# Nanobody edits at the pocket of a peptidylprolyl isomerase

The site on this peptidylprolyl isomerase is a hydrophobic, aromatic-lined pocket bordered by both acidic and basic residues. A binder must bury nonpolar surface while leaving the surrounding polar groups with hydrogen-bond partners or access to water. None of these nanobodies has been made or assayed, so every structure and outcome is a prediction.

Target sequence: MGLTIEIVAPGDGKTYPRAGDIVSIHYVGTLEDGTQFDSSYDRGRPFQVELGVGAVIKGWEEGVLKLSKGEKAILTIPPNLAYGDEGVPSLIPPNALLKFEMQLLEIHRPVS

Starting nanobody: EVQLVESGGGVVQPGRSLRLSCAASGFTFSKYSMHWVRQAPGKGLEWIGNIFVNGYTFYNPSLKSLVTISRDDSTNTLYLQMNSLRAEDTAIYYCARERKGFVLIFYQYYYFDSWGKGTLVTVSS

The predicted pose of the binder on its target:
């Protein structure tokens, strides 16, 4: 019952994000039955995420660190690493297992 | 109680610069990504840019050369520097706090969990 990652297309196998990085990701989020609840493609621009600061659900915080630059993967995220027993009213039911097909596009490593 | 209070708006002449401030209280400001958004009369919301916890900034490409976002975590203050102001920059300017623990990006009410009341900037001859 943990996070699982299915590689759809490999990345460079060398450049991995780490806590403190900002990444650019395209994604499609679906419920277990295939219903799409969000997509960065539909919004016309990738999502930028700062890693290691709790900006996104725990499944993303853990899973994105395992992708190399350019990699496309399906993350299957159990509810305890997503929105739990509360869900998101009118959008994510309680205790929902979520799938994210995502592609890690860029890693922006800030200079102090 | 989370509060965001913008200030620094007013009437300015075209070509001038203006710095807006957003005073934050009721939360640990240094732990949040913060955004500036504006709404011109009769228009929808336009995202200006954001500043991450680590200080890295992203901007709307159409505004990138005209704006600079900064933060001072010691005073819990977010700033927007605007240069070479034009009549089309007339808008109500809002600061907004990015919701933590979410990936429902750009989905209206879920991405930003707190907004200021806004400050009006009028660019007029």
């Amino acid at each position: 019952m943990g996070l699982t990652i299915e590689i759809v297309a490999p990345g460079d196998g060398k450049t991995y994000p780490r806590a403190g990085d900002i990444v650019s990701i395209h994604y499609v989020g679906t419920l277990e039955d295939g219903t799409q609840f969000d997509s960065s493609y539909d919004r016309g621009r990738p999502f930028q995420v700062e890693l290691g600061v709790g900006a996104v659900i725990k499944g993303w915080e853990e899973g994105v660190l395992k992708l190399s630059k350019g990699e496309k993967a399906i993350l299957t995220i159990p509810p305890n690493l997503a929105y739990g027993d509360e869900g998101v009213p009118s959008l994510i039911p309680p205790n929902a297992l979520l799938k994210f097909e995502m592609q890690l596009l860029e890693i922006h490593r800030p200079v102090s | 109680e989370v509060q965001l209070v913008e200030s620094g708006g007013g009437v300015v002449q075209p070509g001038r610069s203006l710095r807006l401030s957003c005073a934050a209280s009721g939360f640990t400001f240094s732990k949040y990504s913060m955004h500036w958004v504006r709404q011109a009369p009769g228009k929808g919301l336009e995202w200006i840019g954001n500043i991450f916890v680590n200080g890295y900034t992203f901007y709307n490409p159409s505004l990138k050369s005209l704006v600079t976002i900064s933060r001072d975590d010691s005073t819990n203050t977010l700033y927007l520097q605007m240069n070479s102001l034009r009549a089309e920059d007339t808008a109500i300017y809002y600061c907004a706090r990015e919701r933590k623990g979410f990936v429902l990006i750009f989905y209206q009410y879920y991405y930003f969990d707190s907004w200021g009341k806004g400050t009006l900037v009028t660019v007029s001859s």

Numbering runs sequentially along each chain, without an antibody scheme. The starting nanobody is the current lead at the outset. Its CDR3 places V103 in the pocket, while its CDR2 lies across target I22, Q48 and E50.

## V53->K and Y110->I

This pair is disfavored by the calculation. In the current lead, binder V53 hydrogen-bonds through its backbone to target E50, while binder Y110 rests on target V88 and bonds to the backbone of P89. The candidate has no reliable pose, leaving the cause open.

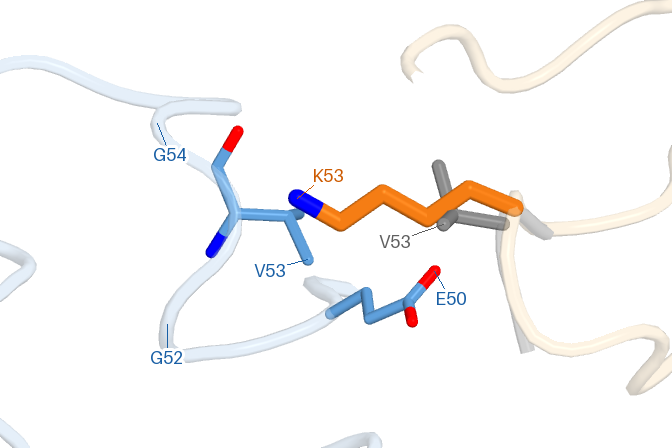
V53->K, overlaid on the earlier pose, with the old side chain gray, the new one orange and target E50, G52, V53 and G54 blue. In every panel, a dashed line is a polar contact in that particular model; some don't hold up in repeat predictions, and the text doesn't count them.

## L104->V and Y110->W

These CDR3 edits are predicted to destabilize the complex. Binder L104 lies against target F37, D38, V88 and L91. Valine shortens its reach, while tryptophan adds bulk beside target V88. Without a dependable model, neither edit can be singled out.

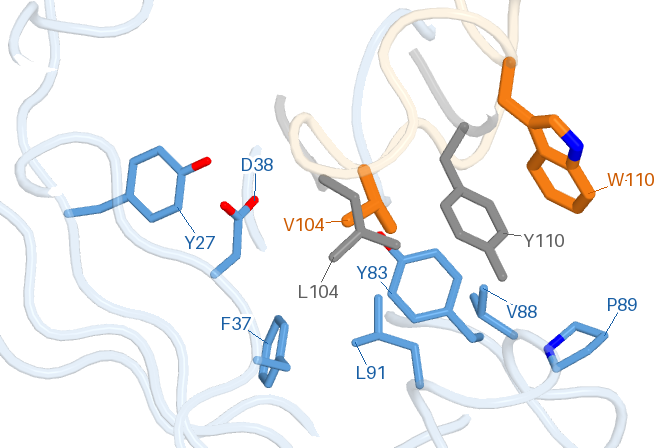
L104->V and Y110->W near target F37, D38, V88, P89 and L91.

## V53->H and E98->L

The calculation disfavors this candidate. Histidine puts a polar ring beside target E50, and leucine removes a CDR3 charge that only grazes target A55. The resulting pose is uncertain, and the old contacts do not explain the loss.

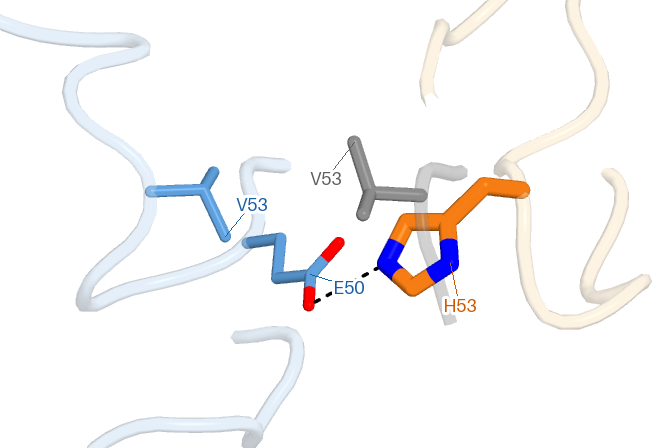
V53->H beside target E50 and V53.

## F58->M and V103->E

Together these edits are predicted to destabilize the complex. Binder F58 in CDR2 covers target I22, Q48 and H108, while binder V103 nestles among target V56, I57, W60 and F100. Burying a carboxylate in that pocket is a plausible cost, though the edit is not isolated and no clear pose emerges.

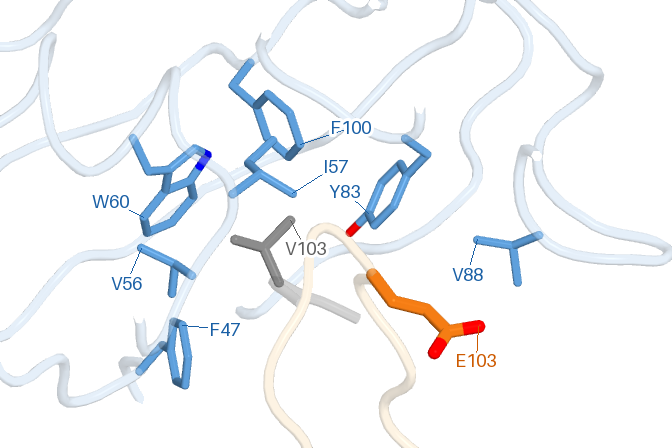
V103->E, overlaid on the earlier pose, among target V56, I57, W60 and F100.

## N54->Y and G101->F

This combination is disfavored by the calculation. Binder N54 in CDR2 hydrogen-bonds to target G20 and E50, and binder G101 in CDR3 pairs its backbone with those of target G54 and A55. Aromatic rings may crowd such close approaches, but the candidate cannot be placed well enough to tell.

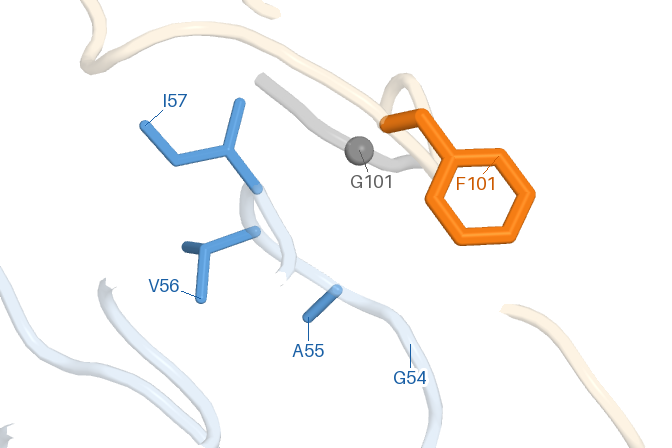
G101->F, overlaid on the earlier pose, beside target G54, A55, V56 and I57.

## L104->V and F106->Y

The calculation disfavors this pair. Valine trims the side chain facing target F37 and L91, while tyrosine adds a hydroxyl to the CDR3 ring lying on target R43. The binding geometry is unresolved, as is each edit's contribution.

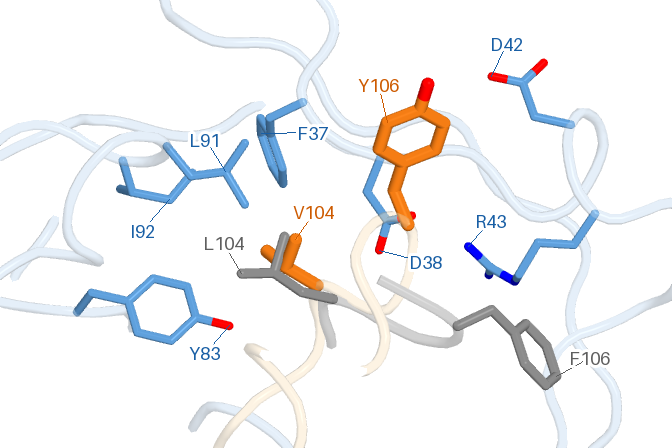
L104->V and F106->Y near target F37, D38, R43 and L91.

## F58->D

F58->D is predicted to stabilize the complex, and this candidate becomes the current lead. Aspartate keeps the contact with target Q48 but gives up those with I22 and H108. Less packing does not explain a gain, but a small acid may suit this polar edge near target R45 better than a ring does.

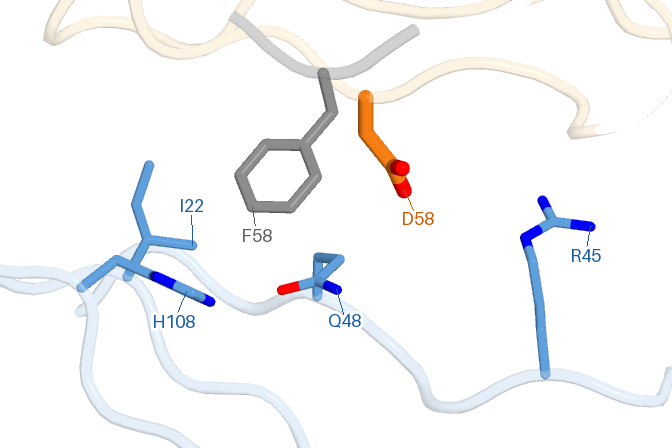
F58->D with target I22, R45, Q48 and H108.

## N54->S and I105->P

The calculation favors this pair, and both edits join D58 in the current lead. Binder S54 gives up asparagine's contacts with target G20 and I22, but keeps the backbone bond to E50 and adds a side-chain hydrogen bond to it. In CDR3, P105 trades a backbone bond to target D38 for packing against R43 and F47. Binder V103 also gains packing with target F47, and binder Y110 with target P89. Proline may hold the loop in a suitable shape, though the credit cannot be divided here.

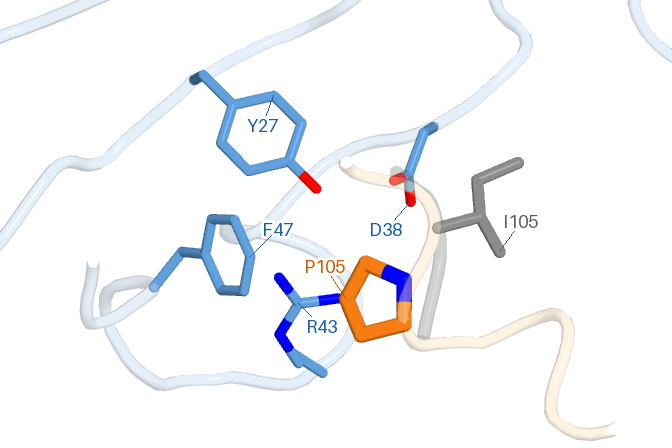
I105->P, with the old binder overlaid on the new pose, near target Y27, D38, R43 and F47.

## V103->Y and Y110->G

These edits are predicted to destabilize the complex severely. Binder V103 fills the pocket while its backbone bonds to target Y27 and Y83, and tyrosine may be too large to sit there. Glycine also removes the ring covering target V88 and P89. No trustworthy pose is available to test either explanation.

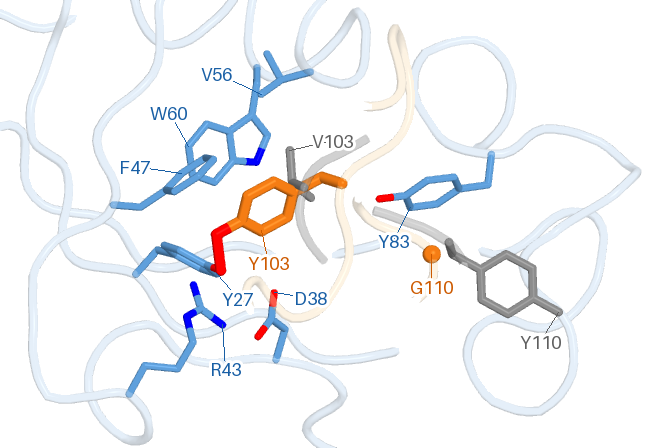
V103->Y and Y110->G with target Y27, F47, V56, W60 and Y83.

## Y56->R

This CDR2 edit is strongly disfavored by the calculation. Arginine touches target I22 and H108, as tyrosine does, and even adds a hydrogen bond to H108, so the contacts do not account for the loss. A flat, neutral ring may cover this patch better than a flexible cation.

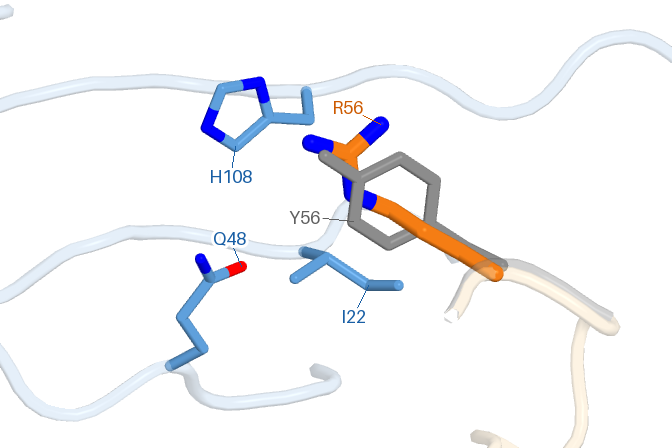
Y56->R against target I22, Q48 and H108.

## F52->L and L104->I

The calculation heavily disfavors this candidate. In CDR2, L52 keeps target I22 and E50 but loses the ring's contact with Q48. Binder I104 exchanges target V88 for I92 while retaining F37, D38 and L91. Both edits preserve hydrophobicity, suggesting that shape matters at one or both positions.

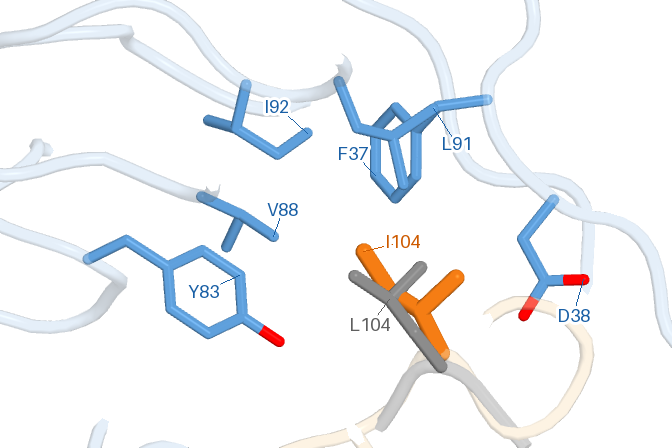
L104->I among target F37, D38, V88, L91 and I92.

## S54->T and F102->R

This pair is predicted to destabilize the complex greatly. Threonine adds a methyl group beside target E50. Arginine replaces a CDR3 ring that lies on target Y83 and V88, and a charge may suit that surface poorly. That reading is tentative because the candidate's placement is uncertain.

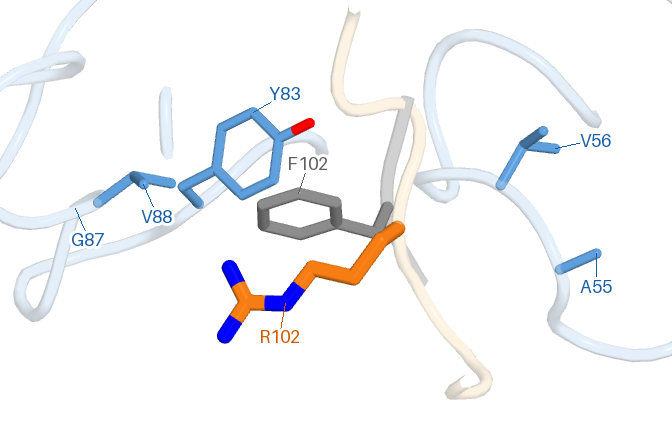
F102->R near target A55, Y83 and V88.

## P105->D

P105->D is disfavored by the calculation. Aspartate forms a salt bridge with target R43 but loses proline's contact with F47. The ion pair apparently fails to make up for the lost nonpolar packing or loop rigidity.

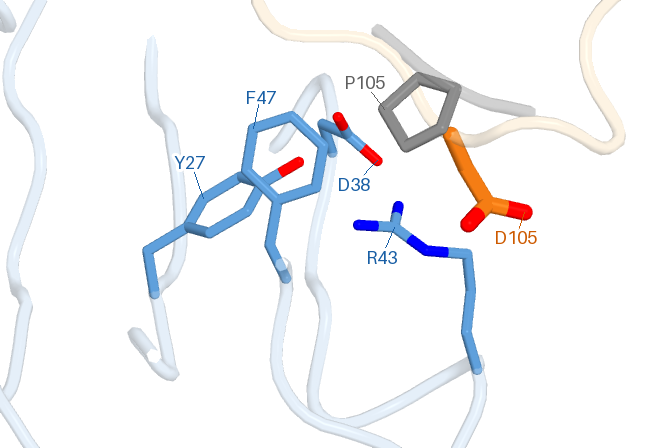
P105->D beside target Y27, D38, R43 and F47.

## S54->A and D58->F

These CDR2 edits are predicted to destabilize the complex. Alanine keeps the backbone bond to target E50 but loses serine's side-chain bond and its contact with target P110. Phenylalanine regains target I22 but forfeits a salt bridge to target R45, which binder D58 makes in this model of the current lead. Both polar losses may contribute.

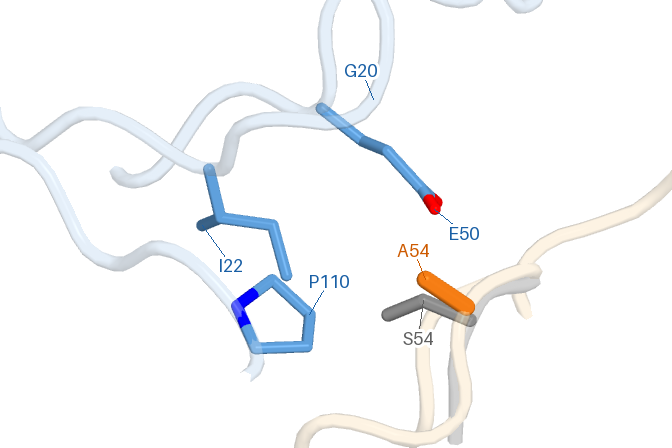
S54->A near target G20, I22, E50 and P110.

## V103->Y and L104->N

The calculation strongly disfavors this combination. It enlarges the residue in the pocket and puts an amide against nonpolar target F37 and L91, yielding no credible pose. Both candidates carrying Y103 fare very poorly, which suggests a size limit without isolating it.

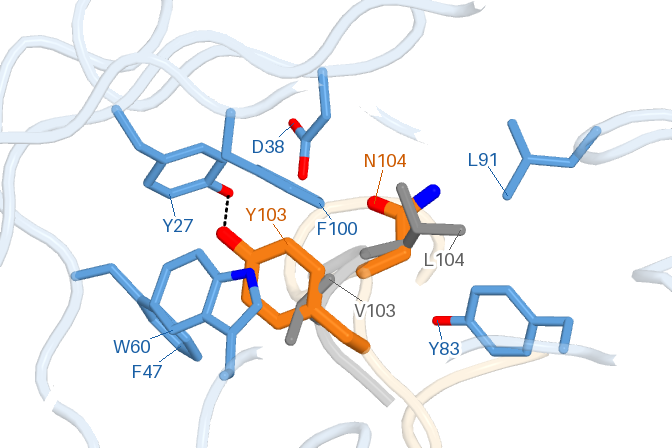
V103->Y and L104->N with target Y27, W60, L91 and F100.

## E98->Q and L104->V

Predicted stability is essentially unchanged by these edits, so the current lead stays. Binder Q98 skims target A55 as glutamate does. Binder V104 holds target F37 and L91 but releases D38 and V88, while binder V53 gains packing on target E50. Valine is tolerated here, so the earlier losses with L104->V may reflect its partner edits or the different background.

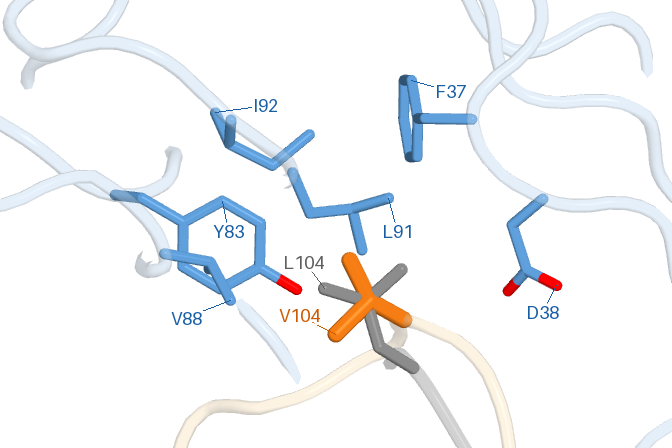
L104->V among target F37, D38, V88 and L91.

## F106->Y and Y110->L

This pair is predicted to stabilize the complex, and both edits enter the current lead. Binder Y106 stays on target R43, extends to Y27 and S40, and hydrogen-bonds to the backbone of R45, while its own backbone bonds to R43. Binder L110 leaves target P89 and only brushes V88. Binder V103 loses its bond to target Y27 and its contact with F47. The hydroxyl's new partner plausibly drives the gain, but F106->Y is never tried alone and is disfavored alongside L104->V in the starting design.

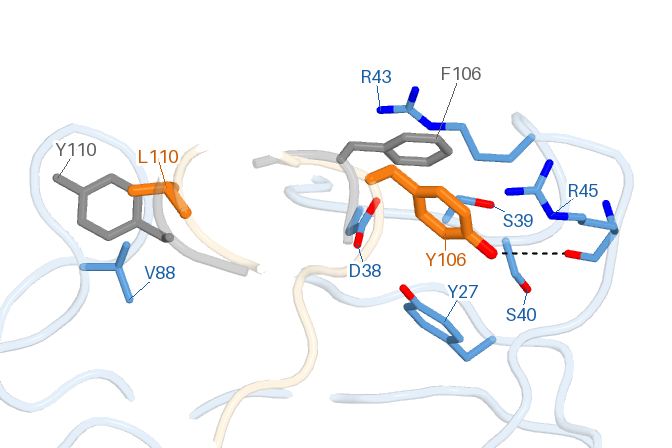
F106->Y and Y110->L with target Y27, S40, R43, R45 and V88.

## K100->Y and Y111->M

These CDR3 edits are sharply disfavored by the calculation. Binder Y100 lies along target V53, G54 and A55 but lacks lysine's hydrogen bond to the backbone of target V53. Methionine loses tyrosine's hold on target F47. Binder P105 gains target R43 while binder Y106 slips from target Y27 and S40, suggesting a wider shift of the loop.

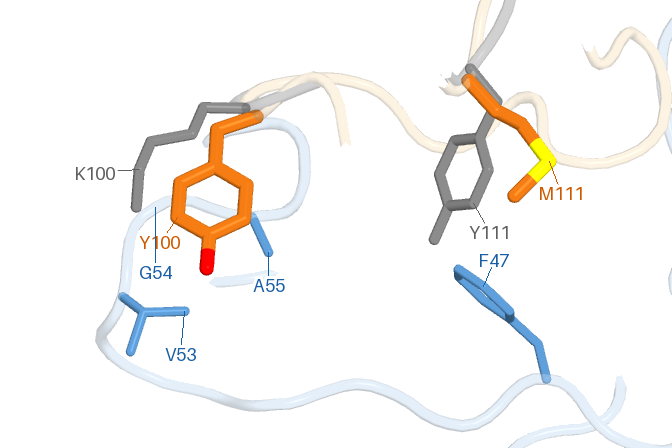
K100->Y and Y111->M near target F47, V53, G54 and A55.

## R99->V and L110->F

This candidate is predicted to destabilize the complex substantially. Binder R99 and L110 make only glancing contact with target A55 and V88, respectively, which does not explain so large a loss. The edits might disturb the shape of CDR3, but the pose is too uncertain to say.

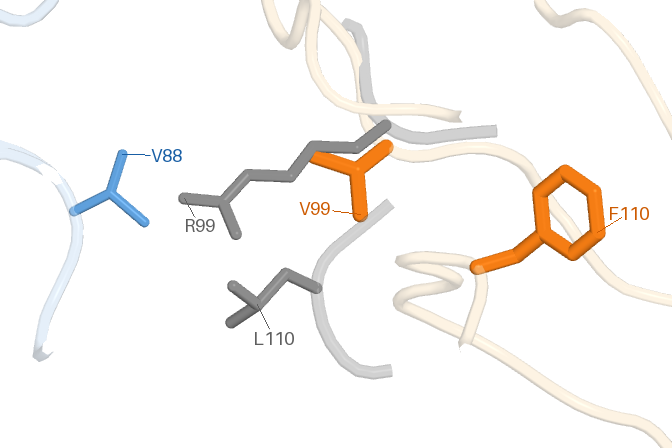
R99->V and L110->F with target V88.

## F58->D, N54->S, I105->P, F106->Y and Y110->L together

The best design carries these edits. The calculation favors it far above the start and models its interface with confidence.

Final nanobody: EVQLVESGGGVVQPGRSLRLSCAASGFTFSKYSMHWVRQAPGKGLEWIGNIFVSGYTDYNPSLKSLVTISRDDSTNTLYLQMNSLRAEDTAIYYCARERKGFVLPYYQYLYFDSWGKGTLVTVSS

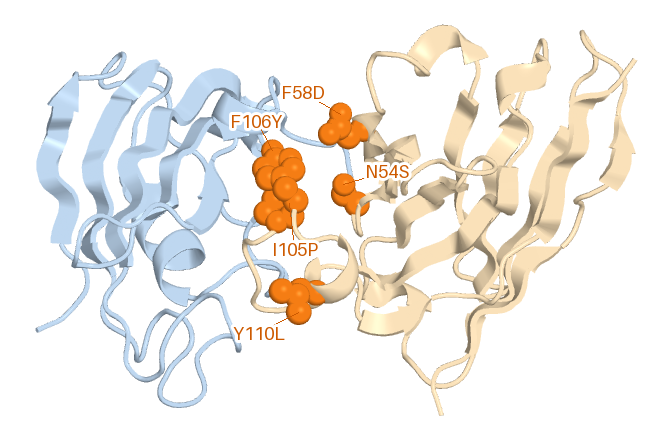
The whole final complex, with the target pale blue, the binder pale orange and side chains that differ from the start as orange spheres.

The predictions favor a compact, nonpolar CDR3 tip: G101 against the target backbone, an aromatic F102, V103 in the pocket, leucine or possibly valine at 104, and proline at 105. Around it, binder Y106 meets target R43 and R45, binder K100 bonds to the target backbone, and binder Y107 and Y111 cover target L91 and F47, respectively. Binder position 110 need not be aromatic.

In CDR2, they favor rings at 52 and 56 over target I22, a small hydroxyl at 54 for target E50, and aspartate at 58 beside target Q48.

The clearest edits to avoid are Y56->R and P105->D, each disfavored alone despite a new polar contact. Paired edits also caution, less directly, against bulk at binder 101 or 103 and charge at 102 or 103.